The surface of human C11orf68 (a UPF0696 protein) covered by this 92-residue minibinder comprised a helix near the N-terminus, two other helical stretches and their neighbouring loops. All structures and effects described here are a model's predictions, plausible but never verified by measurement.

Target sequence: EDGFTAEHLAAEAMAADMDPWLVFDARTTPATELDAWLAKYPPSQVTRYGDPGSPNSEPVGWIAVYGQGYSPNSGDVQGLQAAWEALQTSGRPITPGTLRQLAITHHVLSGKWLMHLAPGFKLDHAWAGIARAVVEGQLQVAKVSPRAKEGGRQVICVYTDDFTDRLGVLEADSAIRAAGIKCLLTYKPDVYTYLGIYRANRWHLCPTLYESRFQLGGSARGSRVLDRANNVELT

Starting binder: SVTIRVEVRDGDREYIFWWTVDSPEELRRIIELILEFLRELGVDEVTVEVEADSPEEAREIAEILRELFKELGFKDVTIRVEGDKVEVTGTL

Predicted complex (target, then binder):
Amino acid sequence: EDGFTAEHLAAEAMAADMDPWLVFDARTTPATELDAWLAKYPPSQVTRYGDPGSPNSEPVGWIAVYGQGYSPNSGDVQGLQAAWEALQTSGRPITPGTLRQLAITHHVLSGKWLMHLAPGFKLDHAWAGIARAVVEGQLQVAKVSPRAKEGGRQVICVYTDDFTDRLGVLEADSAIRAAGIKCLLTYKPDVYTYLGIYRANRWHLCPTLYESRFQLGGSARGSRVLDRANNVELT
Amino acid sequence: SVTIRVEVRDGDREYIFWWTVDSPEELRRIIELILEFLRELGVDEVTVEVEADSPEEAREIAEILRELFKELGFKDVTIRVEGDKVEVTGTL
């Protein structure tokens, strides 16, 4: 933990998880209603705390779209944390391989592609493309942060269910690119979040596992993906 | 290091959050921010569970949590200390 700023960020993250979410759930809502919902709640105009003139009058923590096949499963998070505590006191080295093995053992395998965009048309257009890909079944679940009071970049998170399944992660990258997304993507396994391990940590672990950069090439894939842990290009 | 689990009940919804901190001082700062937010939000019930490095540290942490729950106006506060574990529950 890096002191005061990290503590504030943790509290703000909890607050967003706790506040109401605006959700389009394809499991219970017809796909024909998606475009109207997107027009009503563009992420560049949905405000974090329900500012005057915004489409929401209440706080919104996240705007989310759940696909037809979405089934939440966090795995054995409690066992993961107990094993992490034991590992820290054991004197054994803590490495990215250690985290991977903990995640596998405890079945805490989800992860997410992240993109950061300024409020405005590009963000809303990107979110709409992602949301359609989720409802059409190319992606399983995504969320986007609402507009903050101070402005600044917003984040779209596109989830995958198994960060150790490289093919599945790359398929999600391809689906994001097919939706017309050209910005930098970074991929972070949820195990780091559940253990409270952020970029500035005492073990020098890197929570970013993959980077994806758009690459013009004529194929539907359209990206170059780098494995940050091993510094190896996958594509 | 100290592992913190915060369970929040708000109506029929339940939220569980996890952190690892390096010291009881860091624990106090994080928990104070969290409880203050949860009090402002008006949730029904909060449970804070901490796994300490020793029974002595667990008792120290229990007193910190008791003080914080009391200062922030939580009601029906129950505290259980078992070995290295502390569990504090309070309602609003």

Each round modified the best design so far, the parent sequence. In round 1, replacing isoleucine 16 and tryptophan 18 with tyrosine, along with isoleucine 30 to phenylalanine and phenylalanine 37 to tryptophan, left predicted binding equally poor. Neither the start nor this variant could be placed reliably on the target.

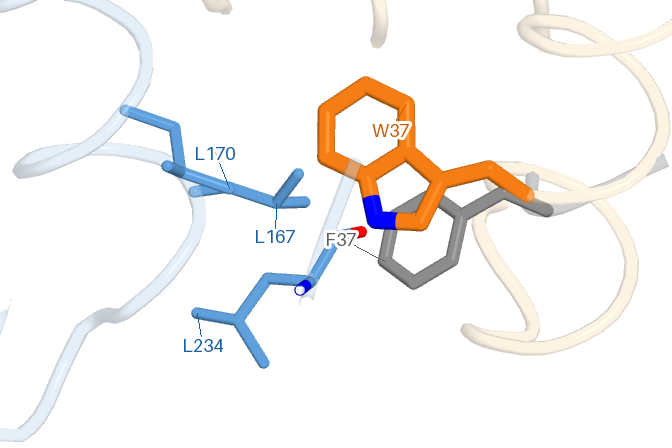
Phenylalanine 37 to tryptophan near target Leu167, Leu170 and Leu234 (blue), with the old side chain (gray) superimposed on the new (orange). Only one of the repeated predictions is pictured each time, with dashes for its possible hydrogen bonds; only those that persist from model to model count as bonds in the text.

In round 2, isoleucine 30 to phenylalanine alone was expected to leave affinity just as poor. The binder still had no convincing position.

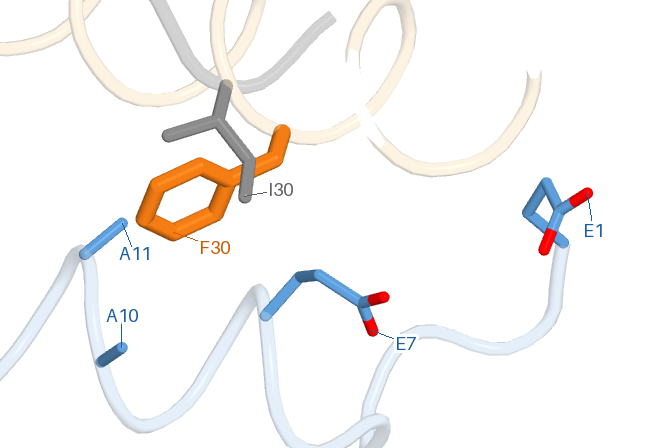
Isoleucine 30 to phenylalanine beside target Glu7, Ala10 and Ala11.

Round 3 combined tyrosine 15 to tryptophan, isoleucine 30 to phenylalanine, phenylalanine 37 to tryptophan and glutamate 40 to tyrosine, and was predicted to bind far tighter. A defined interface appeared along the target's N-terminal helix. From the binder's first helix, Phe30 rested on target Glu7 and Ala10, and Trp37 on Ala11, Met14 and Ala15. On its second strand, Trp15 met target Met18, while helical Tyr40 found no lasting partner. Small alanines plausibly left room for large rings, though no single replacement could be credited. All four were carried forward.

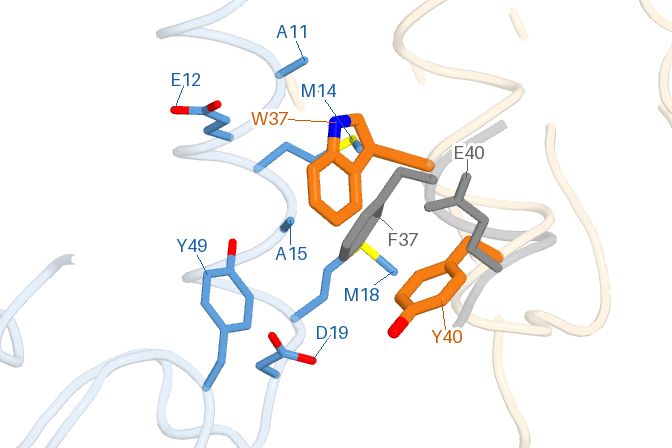
Phenylalanine 37 to tryptophan and glutamate 40 to tyrosine, with target Ala11, Met14, Ala15 and Tyr49.

When round 4 introduced tryptophan 15 to tyrosine, tryptophan 18 to tyrosine and leucine 33 to methionine, modelled binding weakened sharply. In the parent, Trp15 had touched target Met18, Trp18 had covered Gln81, Tyr194 and Leu195, and Leu33 had lain against Glu7 and His8. The variant had no dependable placement and was dropped.

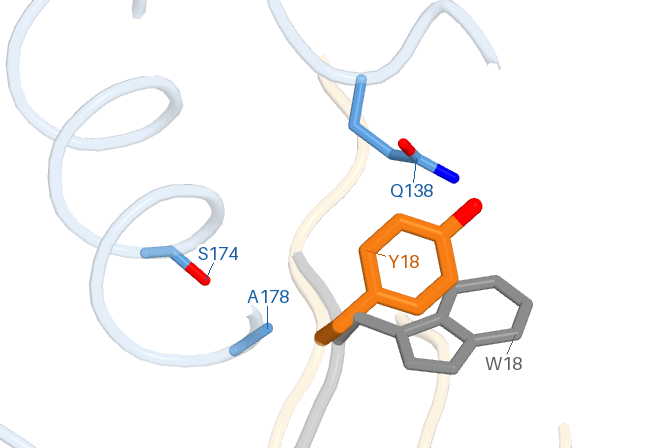
Tryptophan 18 to tyrosine near target Gln138, Ser174 and Ala178, with the parent superimposed.

Engineered into the parent in round 5, tryptophan 18 to tyrosine, threonine 20 to valine and aspartate 22 to glutamate roughly preserved predicted binding. Tyr18 hydrogen-bonded to target Glu85, but binder Lys85 lost its salt bridge to that same residue. Binder Arg29 gained one with target Asp2. Gains and losses may have cancelled, and the parent stayed.

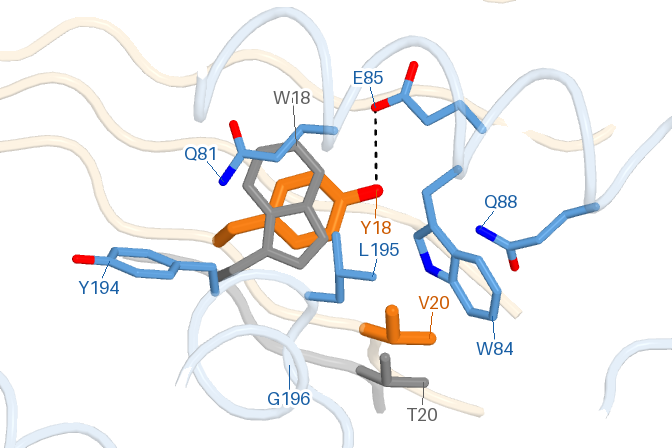
Tryptophan 18 to tyrosine and threonine 20 to valine, with target Trp84, Glu85 and Leu195.

Round 6, with valine 8 to isoleucine, tryptophan 18 to tyrosine, threonine 20 to isoleucine and aspartate 22 to glutamate, was neutral for computed binding. Ile8 touched target Met18 as valine had, and the larger Ile20 reached target Gly196 and Trp203, but binder Trp37 lost target Ala11. Nothing was kept.

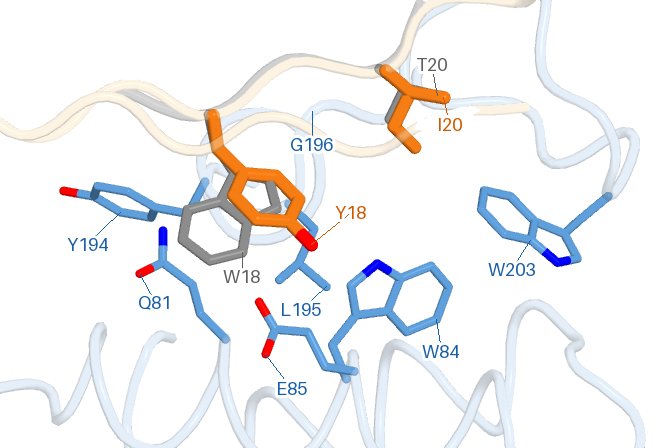
Tryptophan 18 to tyrosine and threonine 20 to isoleucine, with target Trp84, Gly196 and Trp203.

In round 7, leucine 33 to methionine alone greatly weakened predicted binding and was discarded. Leucine had sat against target Glu7 and His8, whereas methionine left the binder's position uncertain. This parent may have depended on the more compact side chain, which could also account for round 4.

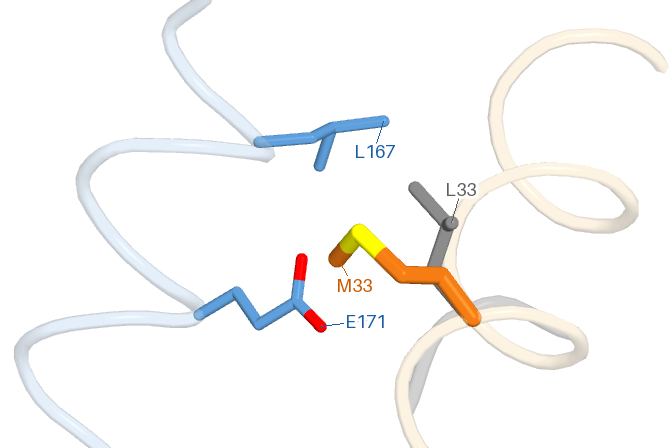
Leucine 33 to methionine near target Leu167 and Glu171, with the parent superimposed.

In round 8, isoleucine 16 to arginine with tryptophan 18 to tyrosine was expected to raise affinity greatly, giving a new parent sequence. Their own contacts explained little: Arg16 only grazed target Gln78, and Tyr18 retained just Gln81. On the binder's first strand, however, Thr3 now touched target Glu85 and Arg5 formed a salt bridge with it, in place of binder Lys85. The benefit may therefore have been indirect.

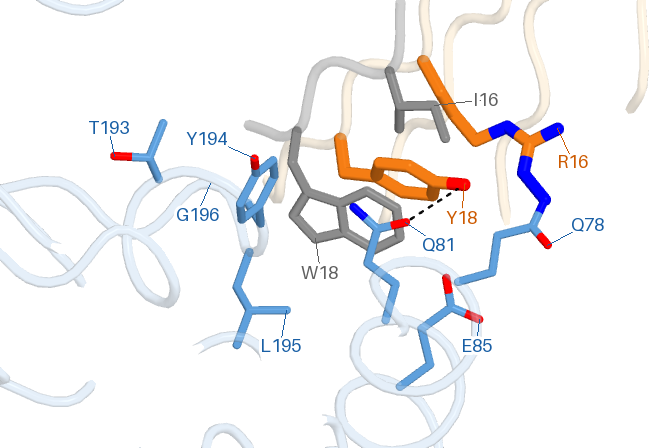
Isoleucine 16 to arginine and tryptophan 18 to tyrosine, with target Gln78, Gln81 and Glu85.

Round 9 tried aspartate 22 to glutamate, tryptophan 37 to phenylalanine, tyrosine 40 to tryptophan and leucine 41 to tyrosine, with predicted binding much like the parent's. Glu22 lay more fully against target Arg202. Phe37 exchanged target Ala11, Glu12 and Tyr49 for Met14 and Met18, while Tyr41 held Met18 but lost Ala15. Packing seemed merely redistributed, and the parent stayed.

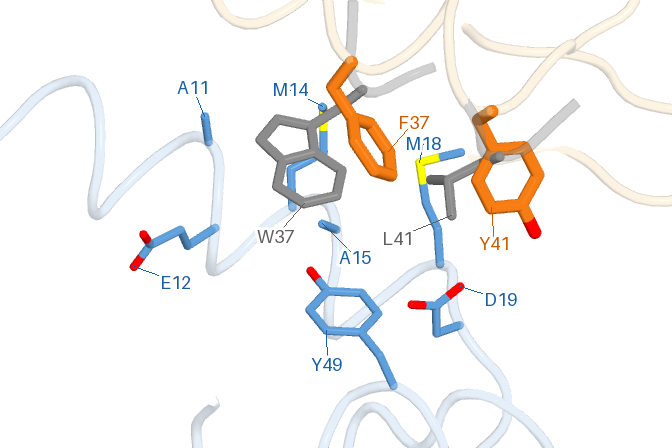
Tryptophan 37 to phenylalanine and leucine 41 to tyrosine, with target Met14, Ala15 and Met18.

When round 10 introduced threonine 3 to histidine, phenylalanine 17 to glycine, tyrosine 40 to histidine and leucine 41 to arginine, modelled binding fell steeply. No reliable complex remained, and the set was dropped. Phe17 had covered target Met14 and Met18, and Leu41 had covered Ala15 and Met18. Removing a ring and adding a charge probably both suited that hydrophobic patch badly.

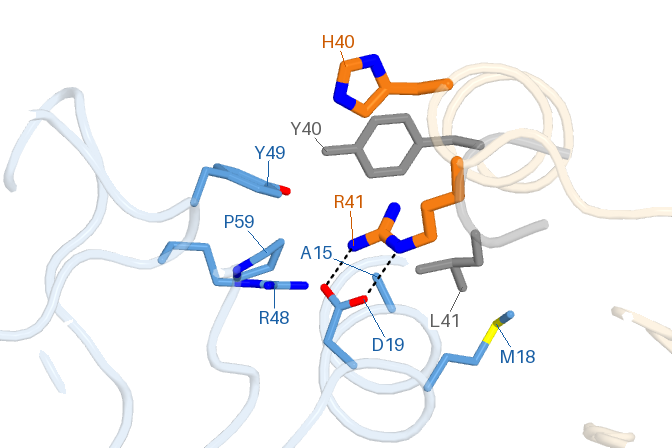
Leucine 41 to arginine and tyrosine 40 to histidine, with target Ala15, Met18 and Tyr49.

Built into the parent in round 11, valine 8 to isoleucine, aspartate 10 to lysine, glutamate 14 to threonine, tryptophan 15 to tyrosine and leucine 33 to methionine tightened predicted binding, and all were kept. Ile8, Tyr15 and Met33 retained their predecessors' partners, while binder Phe17, Thr20 and Glu26 gained contact with target Asp17, Trp84 and Arg199, respectively. Lys10 and Thr14 had no stable partners, though shedding negative charge may have suited the acidic target helix. The contacts did not explain why Met33 was now tolerated.

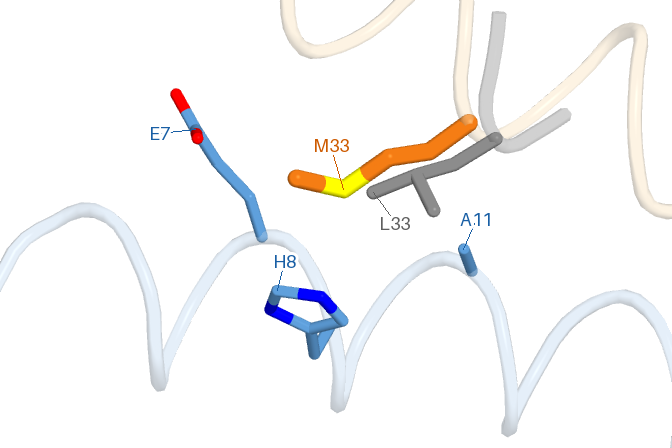
Leucine 33 to methionine beside target Glu7, His8 and Ala11.

Round 12, with serine 1 to aspartate, phenylalanine 17 to valine, tryptophan 19 to methionine, valine 21 to tryptophan and phenylalanine 30 to tryptophan, was highly detrimental to computed binding. The variant lost its defined placement and was rejected. Ser1 had hydrogen-bonded to target Gln88, Phe17 and Trp19 had shared target Met14, and Trp19, Val21 and Phe30 had gathered around target Tyr198. Shrinking two members of this cluster while enlarging two others probably spoiled the fit.

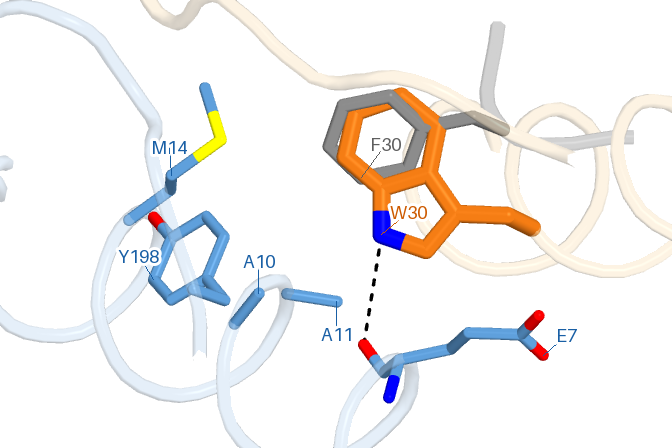
Phenylalanine 30 to tryptophan beside target Glu7, Ala10 and Tyr198.

In round 13, serine 1 to aspartate, phenylalanine 17 to leucine, tryptophan 19 to methionine, glutamate 26 to glutamine and phenylalanine 30 to asparagine severely weakened predicted binding and were not kept. Three interface rings disappeared, as did the charge that paired Glu26 with target Arg199. Any of these losses might explain why the binder no longer settled in place.

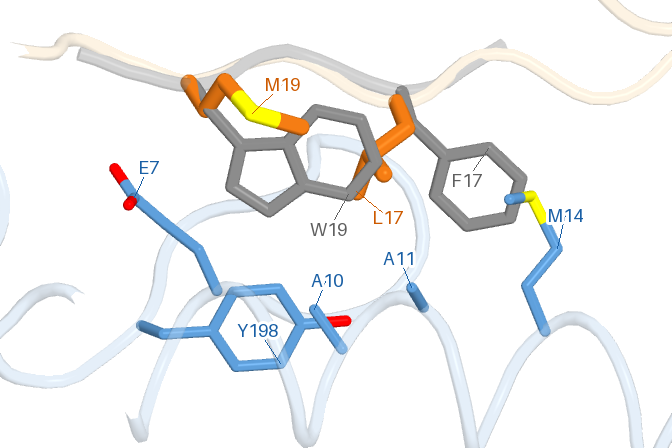
Phenylalanine 17 to leucine and tryptophan 19 to methionine near target Met14 and Tyr198, with the parent superimposed.

In round 14, arginine 16 to tyrosine, threonine 20 to valine, aspartate 22 to glutamate, methionine 33 to leucine and glutamate 51 to lysine were expected to raise affinity, and were adopted. Val20 gave up threonine's hydrogen bonds to target Trp84 and Leu195 but kept the backbone bond to Gly196. The longer Glu22 hydrogen-bonded to the backbone of target Arg202, and Lys51 removed a likely repulsion with target Glu85. Either could have helped, although Glu22 had also appeared in neutral rounds. Leu33 kept the same partners, and Tyr16 made no persistent contact.

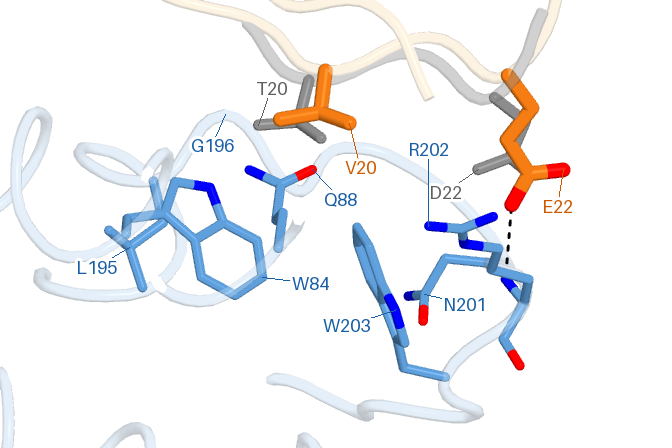
Threonine 20 to valine and aspartate 22 to glutamate, with target Gly196, Arg202 and Trp203.

Round 14 gave the best design, predicted to bind far better than the start: SVTIRVEIRKGDRTYYFYWVVESPEELRRFIELILEWLRYLGVDEVTVEVKADSPEEAREIAEILRELFKELGFKDVTIRVEGDKVEVTGTL

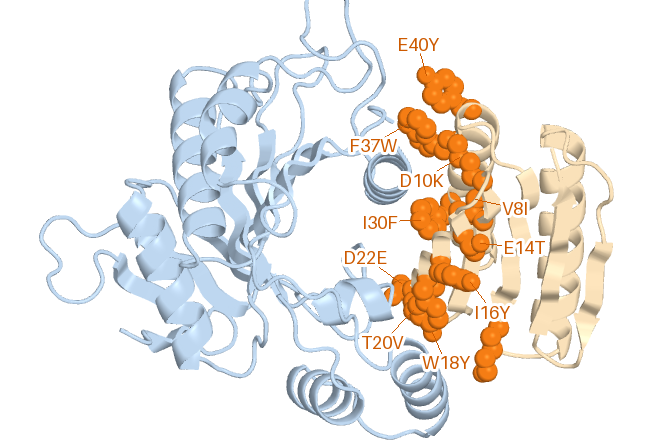
The final complex, with the target pale blue, the binder pale orange and side chains differing from the start as orange spheres.

Overall, the predictions favored hydrophobic cover for the alanines and methionines of the target's N-terminal helix: aromatics at binder positions 15, 17, 19, 30 and 37, and aliphatic side chains at 8, 34, 38 and 41. Leucine was the safer choice at 33, where methionine depended on context. Around that core, they favored Arg5 and Tyr18 facing target Glu85, Glu26 facing Tyr198 and Arg199, Arg29 facing Glu7, and a backbone hydrogen bond from position 20 to Gly196. They disfavored combinations that stripped the rings from binder positions 17, 19 or 30, enlarged the residues around target Tyr198, or put a charge at binder position 41.